The target was an ABM domain-containing protein from Actinomycetes, and the binder was a 117-residue nanobody. The site combined two target loops with an adjoining helix and nearby strands.

Target sequence: MTVIATLELRLRPDRLDDAPAVLEEVLAETRAFPGNHGVEVLTDVEDPTHVTALERWESLEHDDAYRTWRAGDGQRPALAALLAAAPVLTRWSTSS

Starting nanobody: QLQLVESGGGLVQAGGSLRLSCTASGSFALYGWFRQGPGKEREFVASIGVSTGSTYYVDSVKGRFTISRDNAKNTLYLQMNSLKSEDTAVYYCAAHPGGNLGKYQHWGKGTRVTVSS

Computed backbone of the complex, before any changes:
């Protein structure tokens, strides 16, 4: 079952300048992870601190493996340092 | 020519107050104040979101500085109270248009604040 994962981020206003380079590096790893079918970065048109990564995954199991890796060996403290709040992960299946 | 123009800098004694202004020509989603002290890197001071009204301050100025905005005049303010010598810097107004990832893209030329003991 194909899965879409949305990871909602709230960036620190004092770290906006650092965000593009850090996100580029992190998302390059996401795009290279087995079962990833692409990532789009969504930026709120009224709030530049509000960003969402929209990720497509081949299956829930692939996303689970990715999340497990990201929580362990794949931790990237540089991303965490940019955030004003905990990320919000939601996982979706497409209906049509 | 510049989309952001600061004013209100000057010489003030420690413990005093000063209000900086920044007049914008254009629409932006997020405004900020930054400062650069002698021999230091430019550092974030405060920000205010246009749509949200949310404010954010660096710890060293919390309780002493207040950022605000007059929408009708398209003017950003920084009220600086209880000034300390470490607040001596050139203060820059900055803005982000929204809808893209990244840096504050628009900057004023700065206004100098000197706090004497």
């Amino acid at each position: 079952m194909t899965v879409i994962a949305t990871l909602e981020l709230r960036l620190r206003p004092d770290r906006l300048d650092d965000a593009p380079a850090v996100l580029e590096e992190v998302l390059a790893e996401t795009r290279a992870f087995p079962g990833n079918h692409g990532v789009e970065v969504l930026t709120d048109v009224e709030d530049p601190t509000h960003v969402t990564a929209l990720e497509r995954w081949e299956s829930l199991e692939h996303d689970d493996a990715y999340r497990t890796w990201r929580a362990g060996d794949g931790q990237r403290p540089a991303l965490a340092a940019l955030l004003a709040a905990a990320p919000v992960l939601t996982r979706w299946s497409t209906s049509s | 020519q510049l989309q952001l123009v600061e004013s209100g800098g000057g010489l003030v004694q420690a413990g005093g107050s000063l209000r900086l202004s920044c007049t914008a020509s254009g629409s932006f989603a997020l405004y900020g104040w930054f400062r650069q002290g002698p021999g230091k890197e430019r550092e974030f001071v405060a920000s205010i979101g246009v749509s949200t009204g949310s404010t954010y301050y660096v710890d060293s100025v919390k309780g002493r500085f207040t950022i605000s905005r007059d929408n009708a005049k398209n003017t950003l303010y920084l009220q600086m109270n209880s000034l300390k010598s470490e607040d001596t810097a050139v203060y820059y107004c900055a803005a982000h248009p929204g809808g893209n990832l990244g840096k504050y893209q628009h900057w004023g030329k700065g206004t100098r604040v000197t706090v004497s003991s």

Residues are numbered sequentially along each chain, not by an antibody scheme. On the target, one loop ran from Leu11 to Asp14 and led into a helix bearing Leu16, Asp17, Pro20 and Leu23. The other, rich in acidic residues, ran from Asp44 to Thr49. All structures and outcomes described here were computed with a structural model and, though plausible, have not been verified by measurement.

## Step 1: valine in place of Asn100

With valine in place of Asn100 in the binder's CDR3, engagement with the target likely faded, and the starting design remained the running best. Asparagine had only grazed target Thr43 and Pro48. The variant could not be placed reliably, so contacts did not explain the decline, though losing a polar group may have mattered.

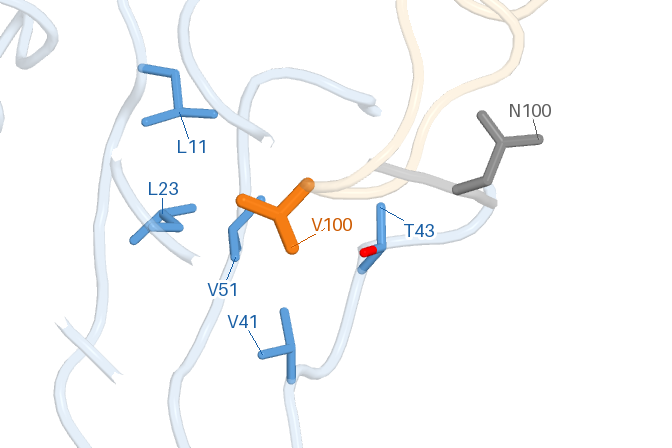
Valine (new side chain, orange) in place of Asn100 (old side chain, gray), overlaid on the earlier pose, with target residues including Leu23, Thr43 and Val51 in blue. Throughout, dashed lines are the polar contacts of just the one model drawn; only those that persist from model to model count as bonds in the text.

## Step 2: tryptophan in place of Ser47

With tryptophan in place of Ser47, at the start of the binder's CDR2, the predicted strength of binding shrank sharply. Serine had lightly touched target Pro13, and the variant had no dependable binding position. The large indole ring probably did not fit between the proteins.

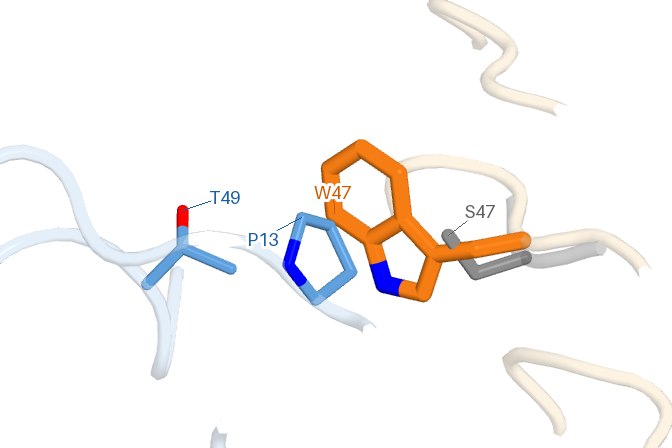
Tryptophan in place of Ser47, overlaid on the earlier pose beside target Pro13 and Thr49.

## Step 3: lysine in place of Gly49

The variant with lysine in place of Gly49 in CDR2 was predicted to bind tighter than the running best, and the edit was carried forward. Glycine had made no lasting contact. Lysine lay against the acidic loop, forming a salt bridge with target Asp47 and a hydrogen bond to Thr49. This added reach apparently outweighed the loss of a hydrogen bond from binder Ser51 to target Glu46.

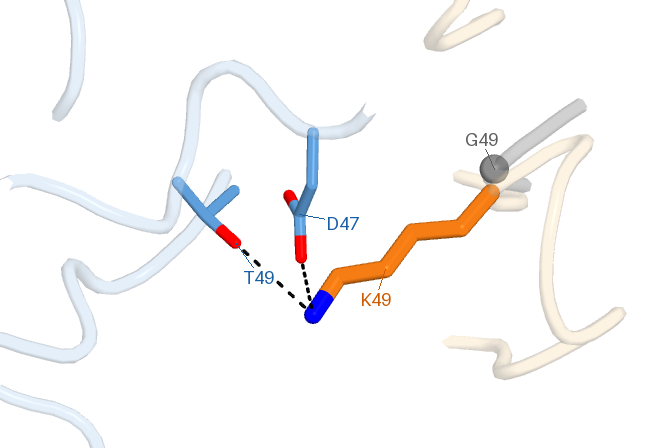
Lysine in place of Gly49, with target Asp47 and Thr49.

## Step 4: tryptophan in place of Ala29

Given tryptophan in place of Ala29 in CDR1, the binder was expected to hold the target far less tightly. Alanine's methyl group had rested against target Glu46, and no convincing complex emerged for the variant. That close approach probably left no room for a ring.

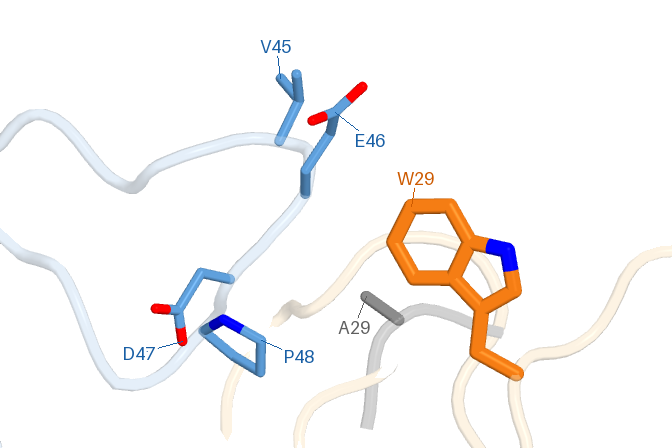
Tryptophan in place of Ala29, overlaid on the earlier pose beside target Val45 through Pro48.

## Step 5: leucine in place of Gly98

Incorporating leucine in place of Gly98 in CDR3 greatly reduced predicted affinity. Glycine had skimmed target Asp44, Val45 and Pro48, whereas the variant's placement was uncertain. Having no side chain may have been what let CDR3 lie so near this loop.

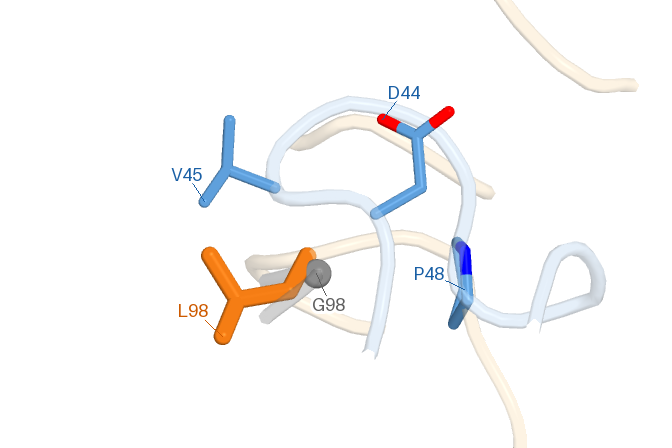
Leucine in place of Gly98, overlaid on the earlier pose beside target Asp44, Val45 and Pro48.

## Step 6: isoleucine in place of Gly102

Engagement likely weakened with isoleucine in place of Gly102 in CDR3. Isoleucine packed against target Leu16 and Pro20, which glycine had only brushed, but neighbouring binder Leu101 lost its hold on target Pro20 and Leu23. The new hydrophobic contact seemed to displace a more useful one on the same helix.

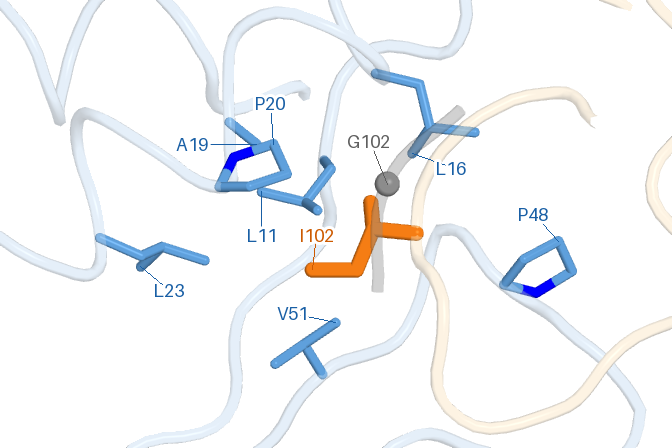
Isoleucine in place of Gly102, with target residues including Leu16, Pro20 and Leu23.

## Step 7: isoleucine in place of Lys49

With isoleucine in place of binder Lys49, the computed strength of binding persisted at about the same level, so lysine stayed. Isoleucine still leaned on target Asp47 but lacked the salt bridge and the contacts with Thr49. This suggested that packing against the loop could serve about as well without a positive charge.

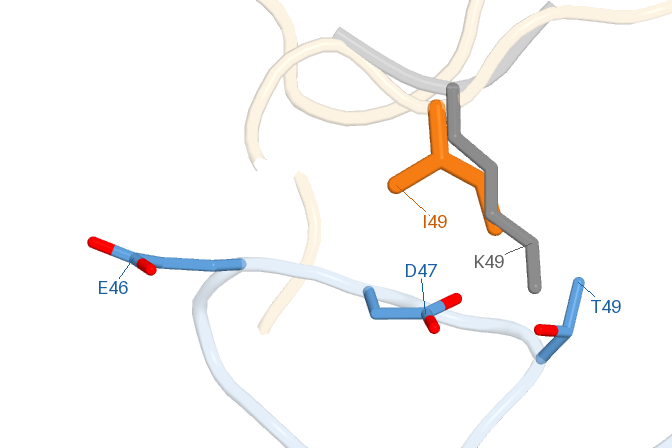
Isoleucine in place of Lys49, with target Glu46, Asp47 and Thr49.

## Step 8: valine in place of Pro97

Against the running best, the variant with valine in place of Pro97 in CDR3 was modelled as binding tighter, and Val97 was kept alongside Lys49. Both proline and valine made only glancing contact with target Val45, so the contacts did not explain the gain. Removing proline's backbone constraint may have helped CDR3 settle.

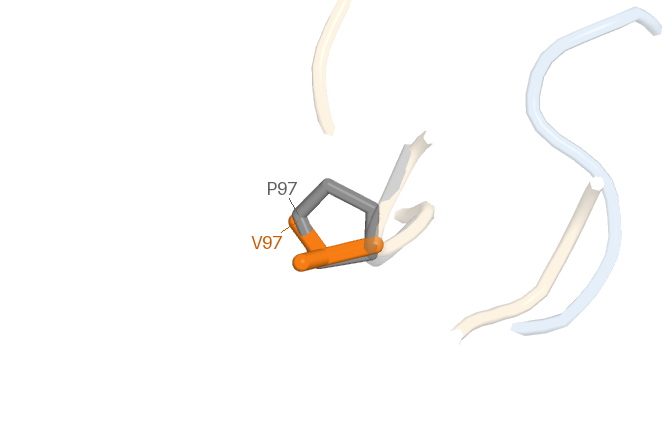
Valine in place of Pro97, with no target residue near enough to be drawn.

## Step 9: methionine in place of Tyr104

With methionine in place of Tyr104 in CDR3, the binder was expected to bind about as tightly as the running best, which kept its tyrosine. Tyrosine had hydrogen-bonded to the backbone of target Pro13 and rested on Leu16, while methionine found no consistent partner. Those contacts apparently added little net benefit.

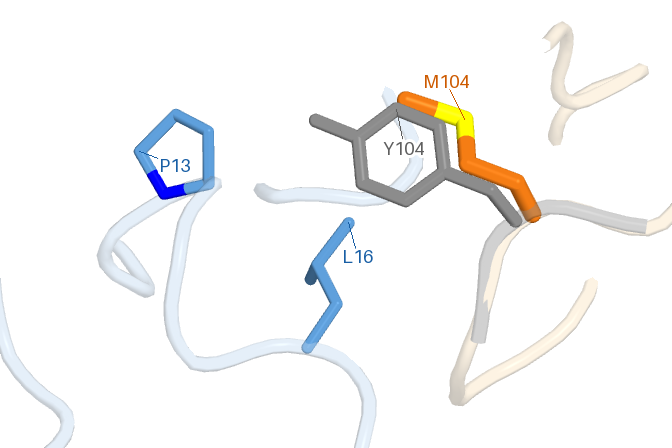
Methionine in place of Tyr104, with target Pro13 and Leu16.

## Step 10: serine in place of Gly99

Putting serine in place of Gly99 in CDR3 cut predicted affinity steeply. Glycine's backbone had hydrogen-bonded to the backbone of target Asp44, and serine kept no stable contact. That pairing probably required a closeness or a backbone bend that even a small side chain hindered.

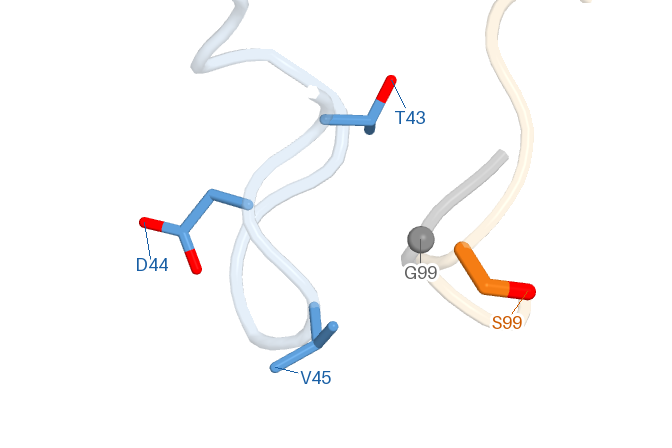
Serine in place of Gly99, with target Thr43, Asp44 and Val45.

## Step 11: isoleucine in place of Gly98

With isoleucine in place of binder Gly98, engagement likely faded a great deal. Glycine's light contact with target Asp44, Val45 and Pro48 gave way to a complex that could not be modelled with confidence. As with leucine, crowding was a plausible cause.

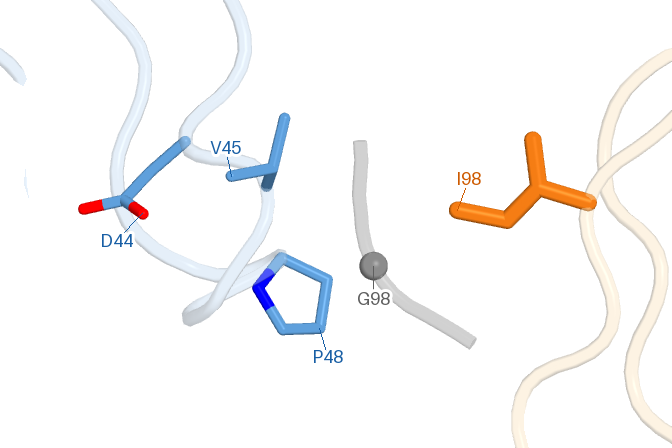
Isoleucine in place of Gly98, overlaid on the earlier pose beside target Asp44, Val45 and Pro48.

## Step 12: valine in place of Tyr56

For the variant with valine in place of Tyr56, at the far end of CDR2, predicted binding strength dropped. In the running best, tyrosine lay against target Pro13 and hydrogen-bonded to Arg12. Valine kept only the Pro13 contact, suggesting that tyrosine's reach and hydroxyl group were useful here.

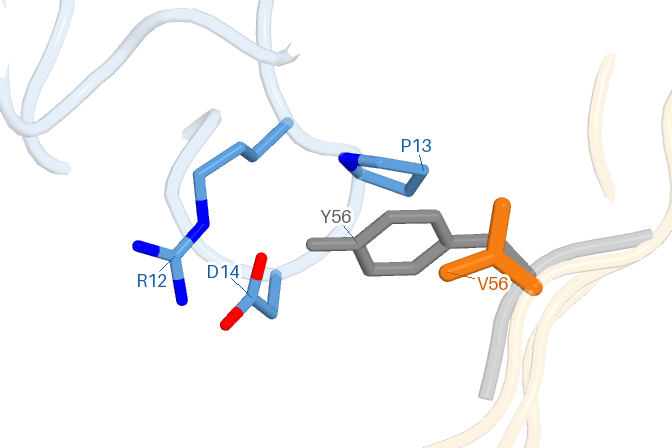
Valine in place of Tyr56, with target Arg12, Pro13 and Asp14.

## Step 13: phenylalanine in place of Gly98

The variant with phenylalanine in place of binder Gly98 was predicted to bind far more weakly than the running best. The ring pressed on target Val45, which glycine had merely grazed. However, binder Ala29 came away from target Glu46, and binder Gly99 lost its backbone bond to target Asp44. The added bulk appeared to pry the binder from the acidic loop.

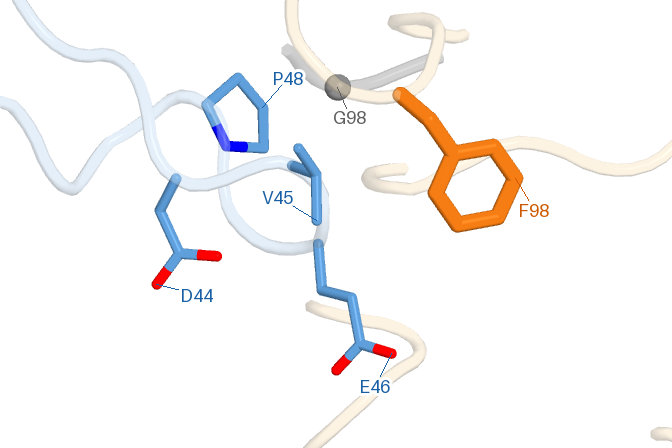
Phenylalanine in place of Gly98, with target Asp44, Val45, Glu46 and Pro48.

## Step 14: phenylalanine in place of Ser47

Given phenylalanine in place of its Ser47, the binder was expected to bind much less tightly. Serine had scarcely reached target Pro13, whereas the ring packed against Pro13, Pro48 and Thr49, and the binder shifted. Binder Tyr31 met target Pro48, binder Arg42 formed a salt bridge with target Asp17, and binder His96 hydrogen-bonded to the backbone of target Asp44.

In exchange, binder Ala29 and Leu30 lost their respective contacts with target Glu46 and Pro48, and binder Lys49 lost its hydrogen bond to target Thr49. Bulk here seemed to force a poorer overall fit despite the new contacts.

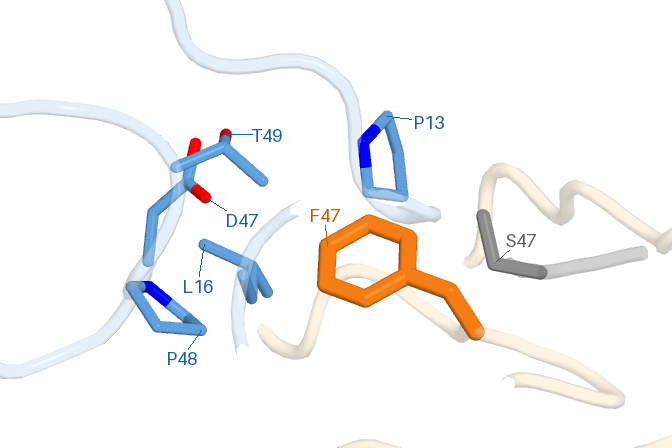
Phenylalanine in place of Ser47, with target residues including Pro13, Pro48 and Thr49.

## Step 15: glutamine in place of Leu30

Incorporating glutamine in place of Leu30 in CDR1 greatly lowered computed affinity. Leucine had sat against target Pro48, and the variant found no reliable placement. A polar amide was probably a poor partner for proline's nonpolar ring.

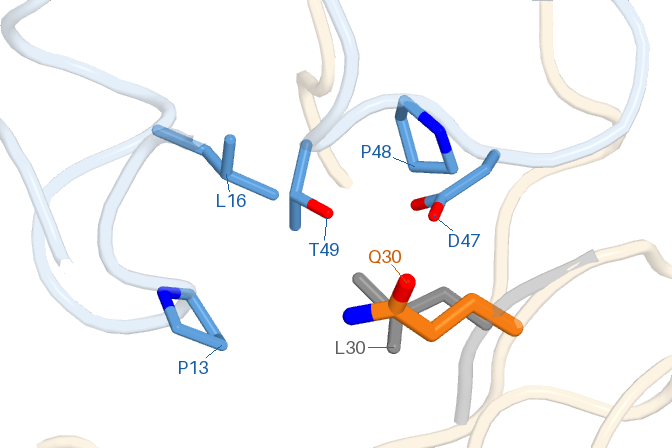
Glutamine in place of Leu30, with target residues including Asp47, Pro48 and Thr49.

## Step 16: threonine in place of Asn100

With threonine in place of binder Asn100, engagement likely intensified, and the edit joined Lys49 and Val97 in the running best. Threonine brushed target Thr43 and Pro48 just as asparagine had, leaving the gain unexplained by contacts. Similarly shaped valine had fared worse than asparagine, so the hydroxyl may have mattered, although valine was tried in an earlier design.

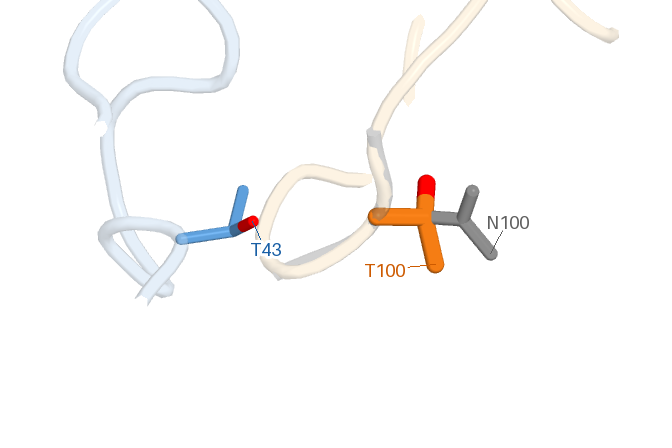
Threonine in place of Asn100, with target Thr43.

## Step 17: isoleucine in place of Ala29

With isoleucine in place of binder Ala29, the predicted strength of binding shrank drastically. Alanine had fitted against target Glu46, but no trustworthy arrangement emerged for isoleucine. Together with the tryptophan result, this pointed to a tight limit on size.

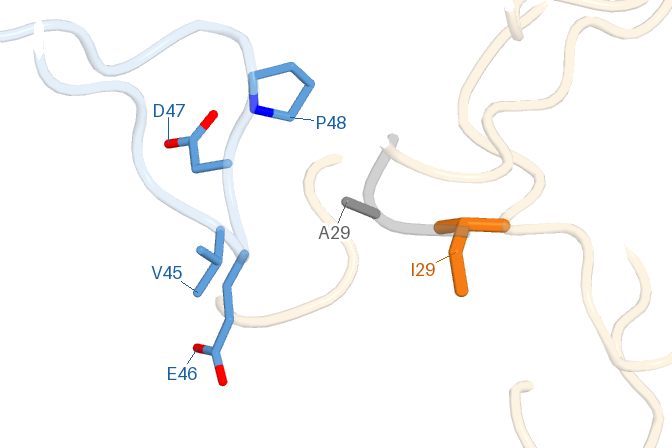
Isoleucine in place of Ala29, overlaid on the earlier pose beside target Val45 through Pro48.

## Step 18: glutamate in place of Lys49

Compared with the running best, the variant with glutamate in place of binder Lys49 was predicted to bind more weakly, and lysine was retained. Glutamate still hydrogen-bonded to target Thr49, but set a negative charge beside Asp47, where the salt bridge had been. Since neutral isoleucine had been tolerated, repulsion was a likelier cause than the missing bridge alone.

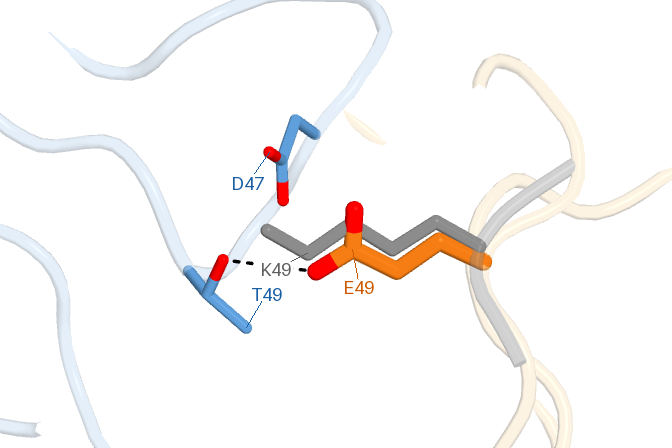
Glutamate in place of Lys49, with target Asp47 and Thr49.

## The resulting design and the target's preferences

The best design overall carried lysine in place of Gly49, valine in place of Pro97 and threonine in place of Asn100. It was predicted to bind far better than the starting nanobody, and its interface was modelled with confidence.

Final nanobody: QLQLVESGGGLVQAGGSLRLSCTASGSFALYGWFRQGPGKEREFVASIKVSTGSTYYVDSVKGRFTISRDNAKNTLYLQMNSLKSEDTAVYYCAAHVGGTLGKYQHWGKGTRVTVSS

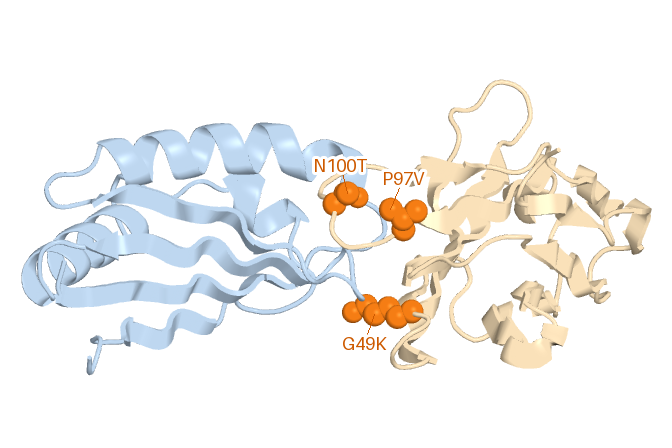
The whole final complex, with the target in pale blue, the binder in pale orange and the side chains that differ from the start as orange spheres.

Along the target's acidic loop, the predictions favored a close fit: a small alanine at binder position 29 against Glu46, a hydrophobic leucine at 30 beside His96 on target Pro48, and glycines at 98 and 99, the latter pairing with the backbone of target Asp44. Binder position 49 did best with a positive or neutral side chain that reached target Asp47.

On the other side of the site, they favored tyrosine at binder position 56 against target Arg12 and Pro13, a small serine at 47, and glycine at 102, which left binder Leu101 on the helix. Binder Phe44 and Lys103 also made contact there but, like His96 and Leu101, were never edited, while position 104 tolerated methionine. Valine at 97 and threonine at 100 were preferred for reasons the contacts did not show.

The predictions argued against bulk at binder positions 29, 47, 98 and 102, even a small side chain at 99, a polar residue at 30, valine at 56 or 100, and a negative charge at 49.